User: How can a small protein grip a site that mixes exposed backbone, which needs hydrogen-bond partners, with greasy methionines and charged lysines? The target is a DUF3347 domain-containing protein from Saprospirales.

Target: MKLQIIVLFLALAFLQACNSGTKTDHATEMANHTDVELNTPEEVKAEKAATPDAFDASFADGITATVYQYYLKLQMALVNSDADDAKSAAGNLAEAIGDDKPALRDLAREVAEADDLEGVRARFAELTTGLEPLFTDGITDGVIYKQYCPMAFDGAGGNWFSDVSDIRNPYYGDKMLKCGKVVAEIK

Starting 88-residue minibinder: MKLTYVFELEKENGEIVEVEADSIEEAIEKAKKAEEENPGIEIVALIVYKGDDEPTEFAGPDLIEQLEELVEPLGAPAFEKAMEREEQ

Structure prediction before any mutation:
């Protein structure tokens, strides 16, 4: 039933990637940039996905916007099973919060100070729960997707926020790229 | 609430085949049987339906092995209870 939708989506994404070499509209956008063609097609796709995703949500408060951007970096580092990048992003997130919300800052510091990837993921889940009111109260435009994997933490379940509806699971990372579902849209 | 487990498999010619079961153990058994009977078929995803709710998707490399690693320590009843739980 949903298989036809998945196949069509993949084909459409491939067609959009192929247009870069032939159509003026796509080439114009690429030609309007100072072209640093350093990247393979995969690196270009990753860079494009990160940029538009961060662009879709706006916040009344600049600190909340900064926290959200570091949260997304933290989440993506865990999707890639990269504990060091996750801890670095969590440290930056804690600094962005500062003394204004010490309980949230302390949650972010616990992520940054965790000993291993499993510890980082456990503290990330606690931080995610703590941040939900900040994002819910702060968003003024766009959308944040609340996502859920029922099998995280041995079946206890785990939530995270994402800038896209596609599932990119931070608790399983590259082992099981898609385990989960969207459970809410924060608007 | 009743769960429906659907494996999506892809043949070498690109045709998508679904295997459906009412338990995770039966679904895995059917998917493995389909693999044995159809060399070259690929298991693409497991979709778990809970009524009309947003289904849960599982996908990734070596999906059957990964699902077995999830299910074995818990047991199938605990896995299915986790899938039935209301999200927070």
């Amino acid at each position: 039933m949903k298989l036809q939708i998945i196949v069509l989506f993949l084909a459409l994404a491939f067609l959009q990637a192929c247009n870069s070499g032939t159509k003026t509209d796509h080439a114009t956008e690429m030609a309007n940039h100072t072209d640093v063609e350093l990247n393979t097609p995969e690196e270009v796709k990753a860079e494009k996905a990160a940029t538009p995703d961060a662009f879709d949500a706006s916040f009344a408060d600049g600190i909340t916007a900064t926290v959200y951007q570091y949260y997304l970096k933290l989440q993506m580092a865990l999707v890639n099973s990269d504990a060091d990048d996750a801890k670095s992003a969590a440290g930056n997130l804690a600094e962005a919060i500062g003394d204004d919300k010490p309980a949230l800052r302390d949650l972010a510091r616990e992520v940054a100070e965790a000993d291993d990837l499993e510890g980082v993921r456990a503290r990330f889940a606690e931080l995610t729960t703590g941040l939900e009111p900040l994002f819910t109260d702060g968003i003024t435009d766009g959308v944040i997707y609340k996502q859920y994997c029922p099998m995280a933490f041995d079946g206890a379940g785990g939530n995270w926020f994402s800038d896209v509806s596609d599932i990119r699971n931070p608790y399983y990372g590259d082992k099981m790229l898609k385990c989960g579902k969207v459970v809410a849209e924060i608007k | 609430m009743k769960l429906t487990y659907v494996f999506e498999l892809e043949k070498e010619n690109g045709e998508i085949v679904e295997v459906e079961a009412d338990s995770i153990e039966e679904a895995i058994e059917k998917a493995k049987k389909a693999e044995e009977e159809n060399p070259g078929i690929e298991i693409v995803a497991l979709i778990v339906y809970k009524g009309d709710d947003e289904p849960t998707e599982f996908a990734g490399p070596d999906l059957i092995e990964q699902l077995e690693e999830l299910v074995e320590p818990l047991g199938a009843p605990a896995f299915e209870k986790a899938m039935e739980r209301e999200e927070q």

Model: Every structure and outcome here is a computed prediction, untested by experiment. Initially, the binder's fourth strand pairs with the backbone of target K178 and G180, while binder F58, L70, F79 and M83 gather around target M151.

User: Binder Q66, in helix 2, touches target K175 and hydrogen-bonds to its backbone. Is predicted binding lower or higher after Q66E?

Model: Lower. E66 touches target K175 and M176 but loses the hydrogen bond, probably because glutamate cannot donate one to a backbone carbonyl.

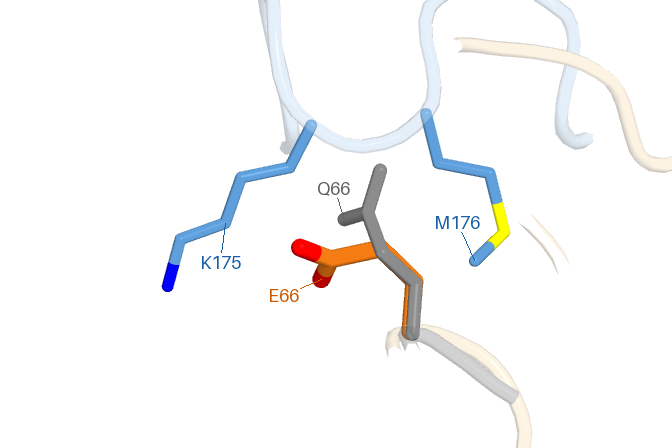
Q66E near target K175 and M176, with the old side chain gray, the new orange and target residues blue. These views use one predicted model apiece and draw its polar contacts as dashes; the discussion ignores those that don't recur across predictions.

User: Binder loop residue R85 hydrogen-bonds to the backbone of target G155. What would you anticipate from R85G?

Model: A predicted decline. Glycine keeps no lasting contact and the binder shifts, suggesting that arginine anchors this loop.

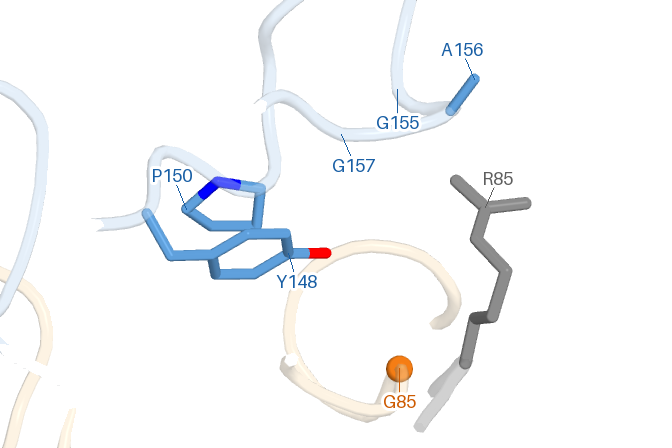
R85G near target Y148, P150 and G155.

User: Binder E57, in strand 4, pairs with target G180 through its backbone. Should the E57Q mutant bind worse than the baseline?

Model: No, it is predicted to bind better and becomes the baseline. Q57 keeps the pairing and reaches target I167. A neutral amide may be easier than a charge to settle beside that hydrophobic residue.

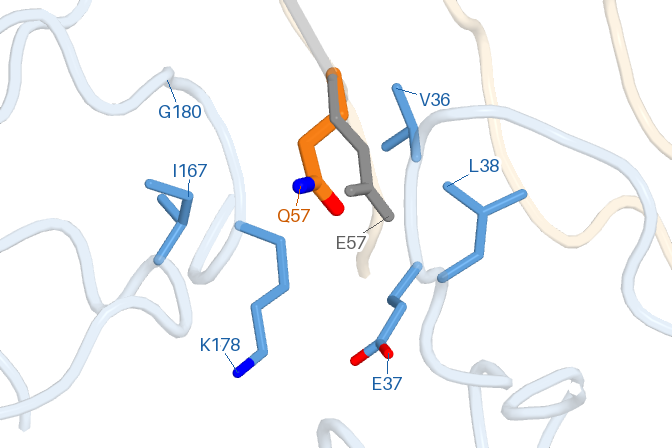
E57Q near target L38, I167 and G180.

User: Binder A59, on the same strand, now grazes target M176, L177 and K178. Is modelled binding diminished by A59E?

Model: Yes. E59 rests against target K178 and pairs with its backbone, but binder Q57 loses target I167. That trade does not clearly explain the decline.

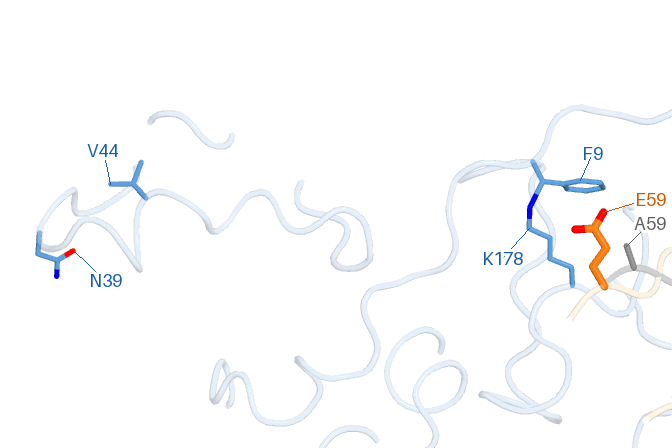
A59E near target N39, V44 and K178.

User: Binder Q57 contacts target I167 and G180, loop residue P61 brushes target K175, and helix 2's L70 meets target M151 and Y172; N13 makes no contact. Is predicted binding lower or higher after N13D, Q57Y, P61K and L70V?

Model: Much lower. Y57 spreads across target V36 to L38, and K61 forms a salt bridge with target D174. However, V70 misses target Y172, binder M83 leaves target M151, and Q66 loses its hydrogen bond. These losses may outweigh the gains.

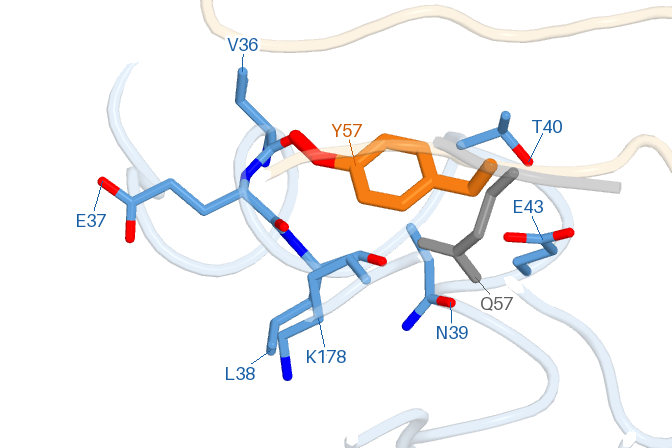
Q57Y near target V36, E37, L38 and K178.

User: Binder A82, in helix 3, sits against target G155, while strand residues E15, I43 and Y49 have no stable target partners. What do you expect from E15K, I43Y, Y49F and A82M?

Model: A large predicted decline. No reliable bound arrangement emerges, so contacts cannot show which mutation is responsible.

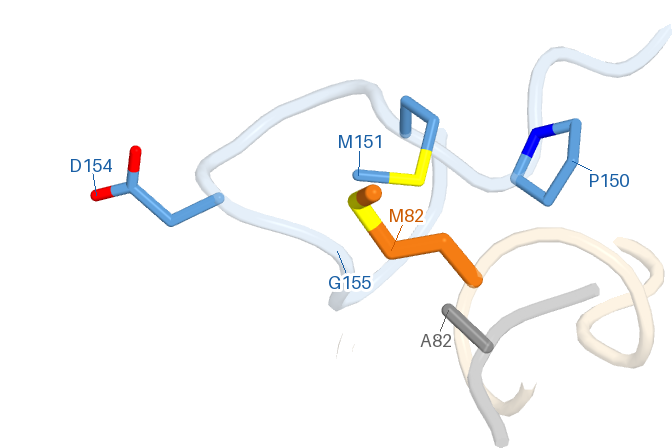
A82M overlaid on the earlier pose, near target P150, M151 and G155.

User: Binder Q66 still hydrogen-bonds to target K175. Should Q66F bind worse than the baseline?

Model: Yes, the prediction is worse. The ring meets target Y172, K175 and M176, while binder L70 loses target Y172. Like glutamate, phenylalanine cannot donate the hydrogen bond, a plausible shared cause.

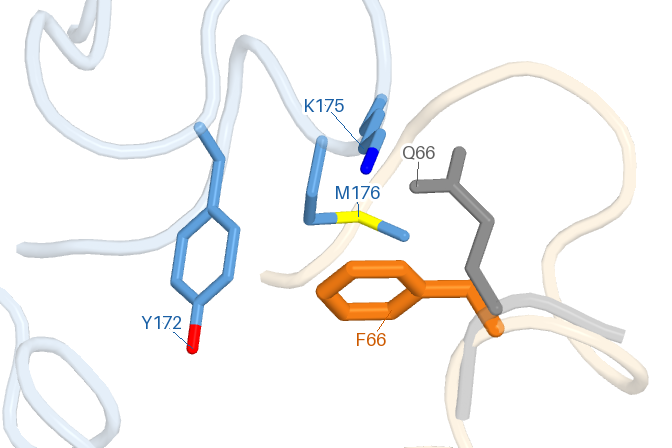
Q66F near target Y172, K175 and M176.

User: Besides that Q66 bond, binder T56 in strand 4 touches target P150 and G180, M83 in helix 3 covers target P150 and M151, and terminal Q88 skims target K146 and N159. Do T56W, Q66Y, M83L and Q88H diminish predicted binding?

Model: Yes, greatly. W56 adds target Y148 and K181, and H88 finds target V183, but Y66 lacks the backbone bond and L83 misses target M151. Extra contact nearby apparently cannot compensate.

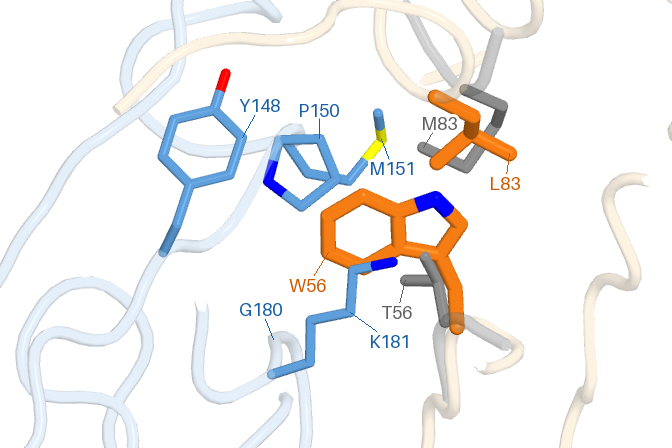
T56W and M83L near target Y148, P150, M151 and K181.

User: Binder loop residue E54 lies against target K181 and A82 against target G155; E8 in strand 1 has no partner. Is predicted binding lower or higher after E8T, E54F and A82N?

Model: Lower. N82 retains its contact, but F54 only grazes target K181 and V182. Removing a negative charge beside that lysine may contribute.

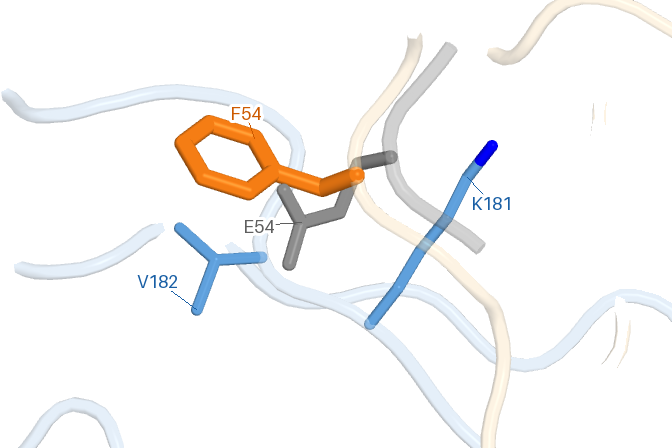
E54F near target K181 and V182.

User: Binder A59 brushes target M176 to K178, A82 meets target G155, and tail residue E87 touches target Y148 and V183. What would you anticipate from A59E, A82I and E87P?

Model: A predicted improvement, and all three enter the baseline. E59 pairs with target K178, I82 extends to target P150 and M151, and P87 keeps the old contacts. Binder R85 gains hydrogen bonds to target Y148 and the backbone of P150 and A156. Fuller packing and a stiffer tail may position that arginine. A59E alone is unfavorable, so the gain probably depends on its companions.

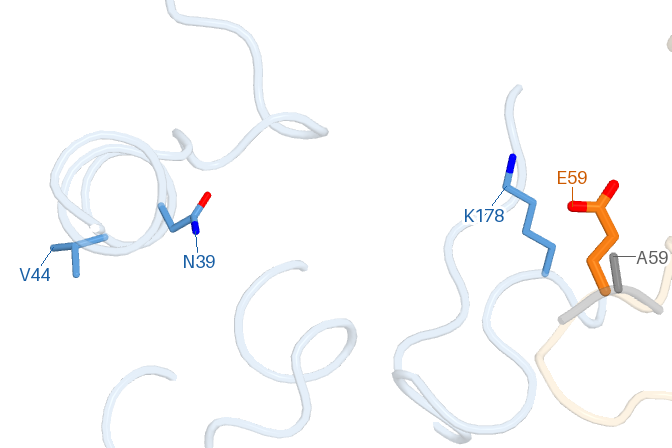
A59E near target N39, V44 and K178.

User: Along strand 4, binder T56 touches target P150 and G180, F58 meets target M151 and C179, and E59 pairs with target K178. Should the mutant with T56Y, F58V and E59V bind worse?

Model: Yes, far worse by prediction. Y56 adds target K181 and V58 adds target M176, but V59 pairs with target L177 instead. Altered strand pairing and loss of the ring beside target M151 are possible causes.

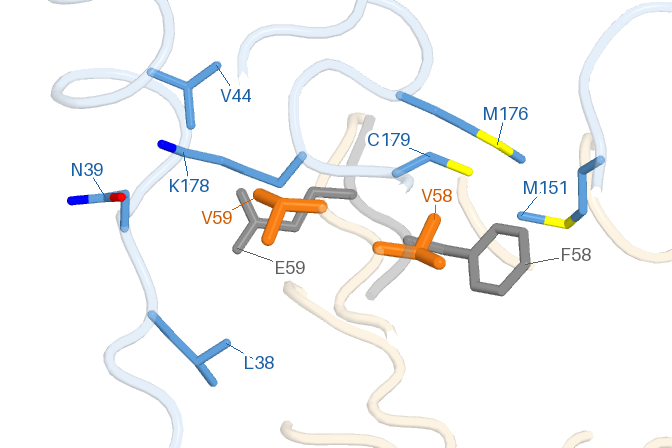
F58V and E59V near target M151, K178 and C179.

User: Binder G60, in the following loop, lightly contacts target M176. Is modelled binding diminished by G60F?

Model: Yes, sharply, leaving no dependable complex. The loop may need glycine's unusual backbone angles or lack room for a ring.

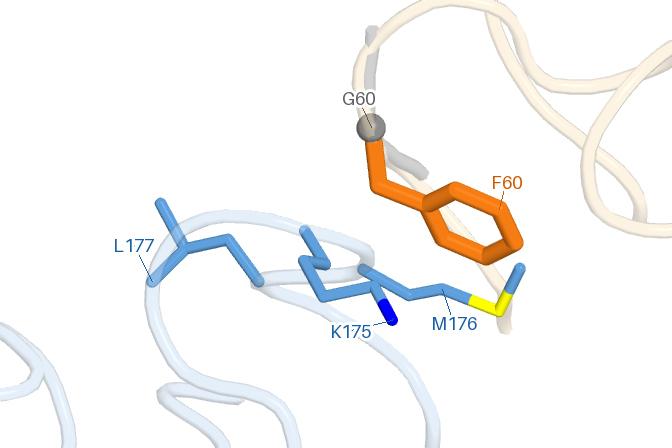
G60F overlaid on the earlier pose, near target K175, M176 and L177.

User: Binder Q57 contacts target I167 and G180, R85 bonds to target Y148, P150, G155 and A156, and P87 touches target Y148 and V183. Is predicted binding lower or higher after Q57Y, R85K and P87N?

Model: Much lower. N87 adds a hydrogen bond to target N159, but Y57 loses target I167 and K85 merely brushes target G155. Lysine keeps the charge, yet probably cannot replace arginine's spread of hydrogen-bond donors.

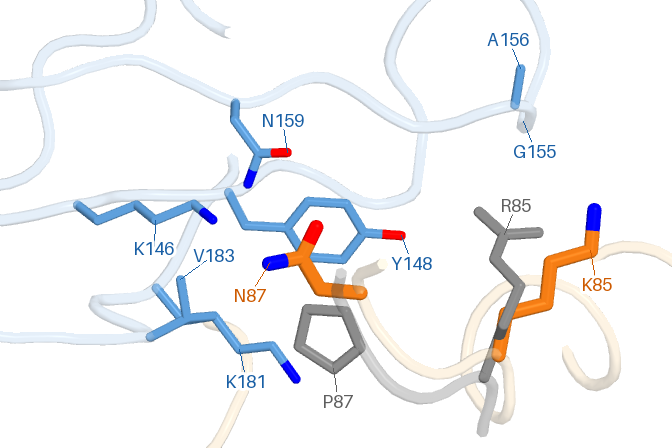
R85K and P87N near target Y148, G155, N159 and V183.

User: Binder R85 holds that network, F58 and helix 3's F79 flank target M151, and helix 2's L63 makes no target contact. What do you expect from F58T, L63S, F79Y and R85T?

Model: A steep predicted decline, with no trustworthy placement. Losing both hydrophobic packing and arginine's bonds could explain it, though the effects cannot be separated.

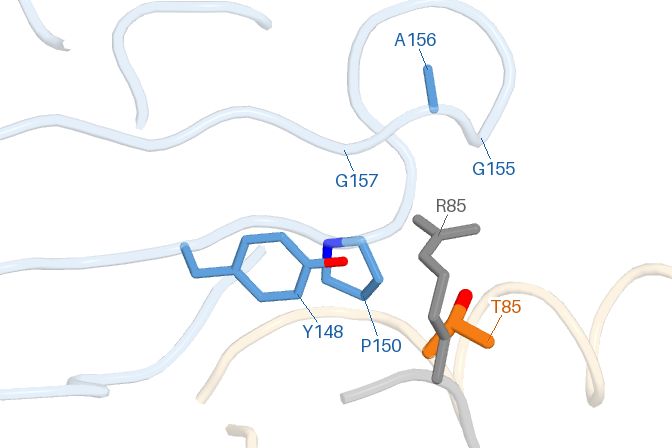
R85T overlaid on the earlier pose, near target Y148, P150 and G155.

User: In helix 2, binder Q66 contacts target K175 and M176, L70 touches target M151, and L67 has no target partner. Should Q66E, L67V and L70V, with R85M at the arginine network, bind worse?

Model: Yes, binding is predicted to be far worse, with no credible complex. Both polar anchors are removed, and shortening the leucines may also loosen the helix's packing.

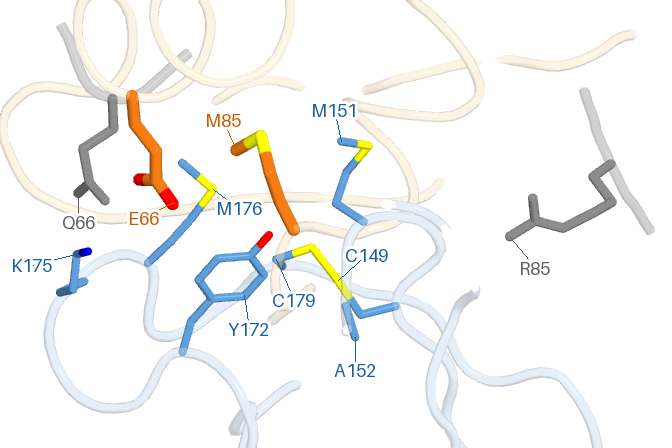
R85M and Q66E overlaid on the earlier pose, with target M151, Y172 and K175.

User: Binder I47, in strand 3, has no persistent target contact. Does I47D diminish predicted binding?

Model: Yes. D47 makes no contact either, but binder Q57 loses target I167 and Q66 loses its bond to target K175. Aspartate suits strands poorly and may unsettle the supporting sheet.

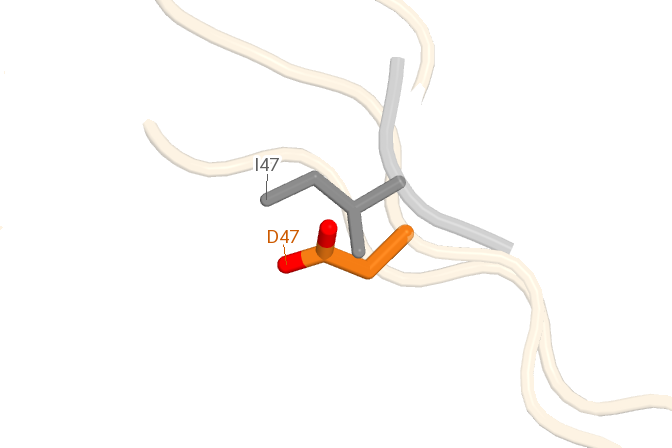
I47D, with no target residue close enough to draw.

User: Binder E8 and E10 in strand 1, A45 in strand 3 and loop residue D53 also lack lasting contacts. Is predicted binding lower or higher after E8H, E10R, A45G and D53E?

Model: Higher, and all four are kept. H8 rests on target L38, while R10, G45 and E53 graze target T40, L38 and K181, respectively. The binder shifts, bringing its V44 against target L38 and its E42 against target P41, though near the like-charged target E42. The broader interface probably helps, but no single mutation can be credited.

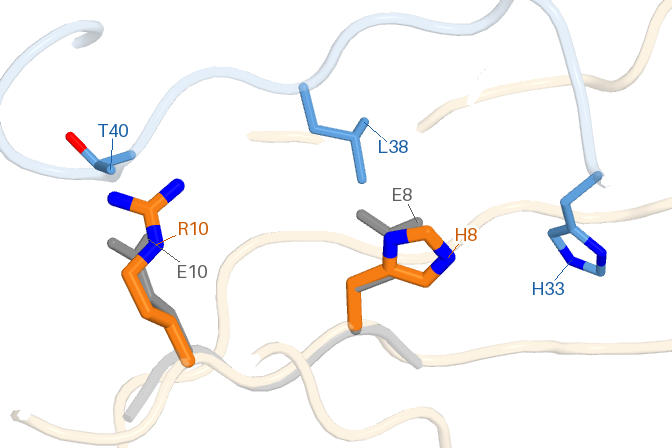
E8H and E10R near target H33, L38 and T40.

User: Which design is best overall?

Model: The one combining E8H, E10R, A45G, D53E, E57Q, A59E, A82I and E87P. It has a confidently modelled interface and is predicted to bind far better than the start.

Final sequence: MKLTYVFHLRKENGEIVEVEADSIEEAIEKAKKAEEENPGIEIVGLIVYKGDEEPTQFEGPDLIEQLEELVEPLGAPAFEKIMEREPQ

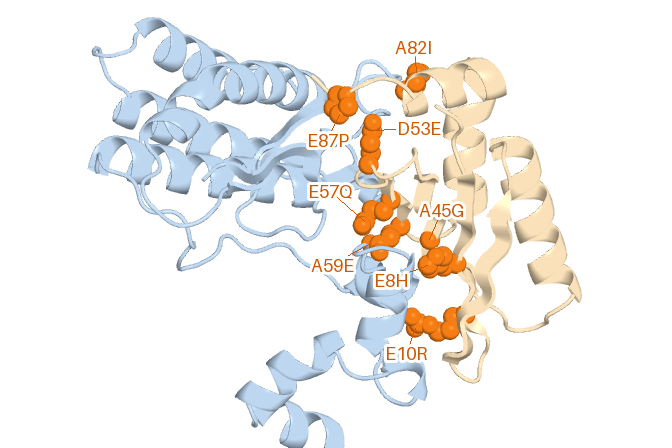
The final complex, with the target pale blue, the binder pale orange and mutated side chains as orange spheres.

User: What does this target want from a binder?

Model: The predictions favor a strand paired with target K178 and G180, with glutamine at binder position 57 and glycine at 60. They favor hydrophobic binder F58, L70, F79, I82 and M83 around target P150 and M151, flanked by hydrogen-bond donors: Q66 for the backbone of target K175, and R85 for target Y148 and the neighboring loop. Binder P87 suits target Y148 and V183, while binder H8, V44 and I47 extend the interface over target L38.

They disfavor removing those donors, adding bulk at 60 or putting aspartate at 47. Aromatics at 56 or 57 and smaller residues at 58 or 70 also look risky, although they appear only alongside other mutations.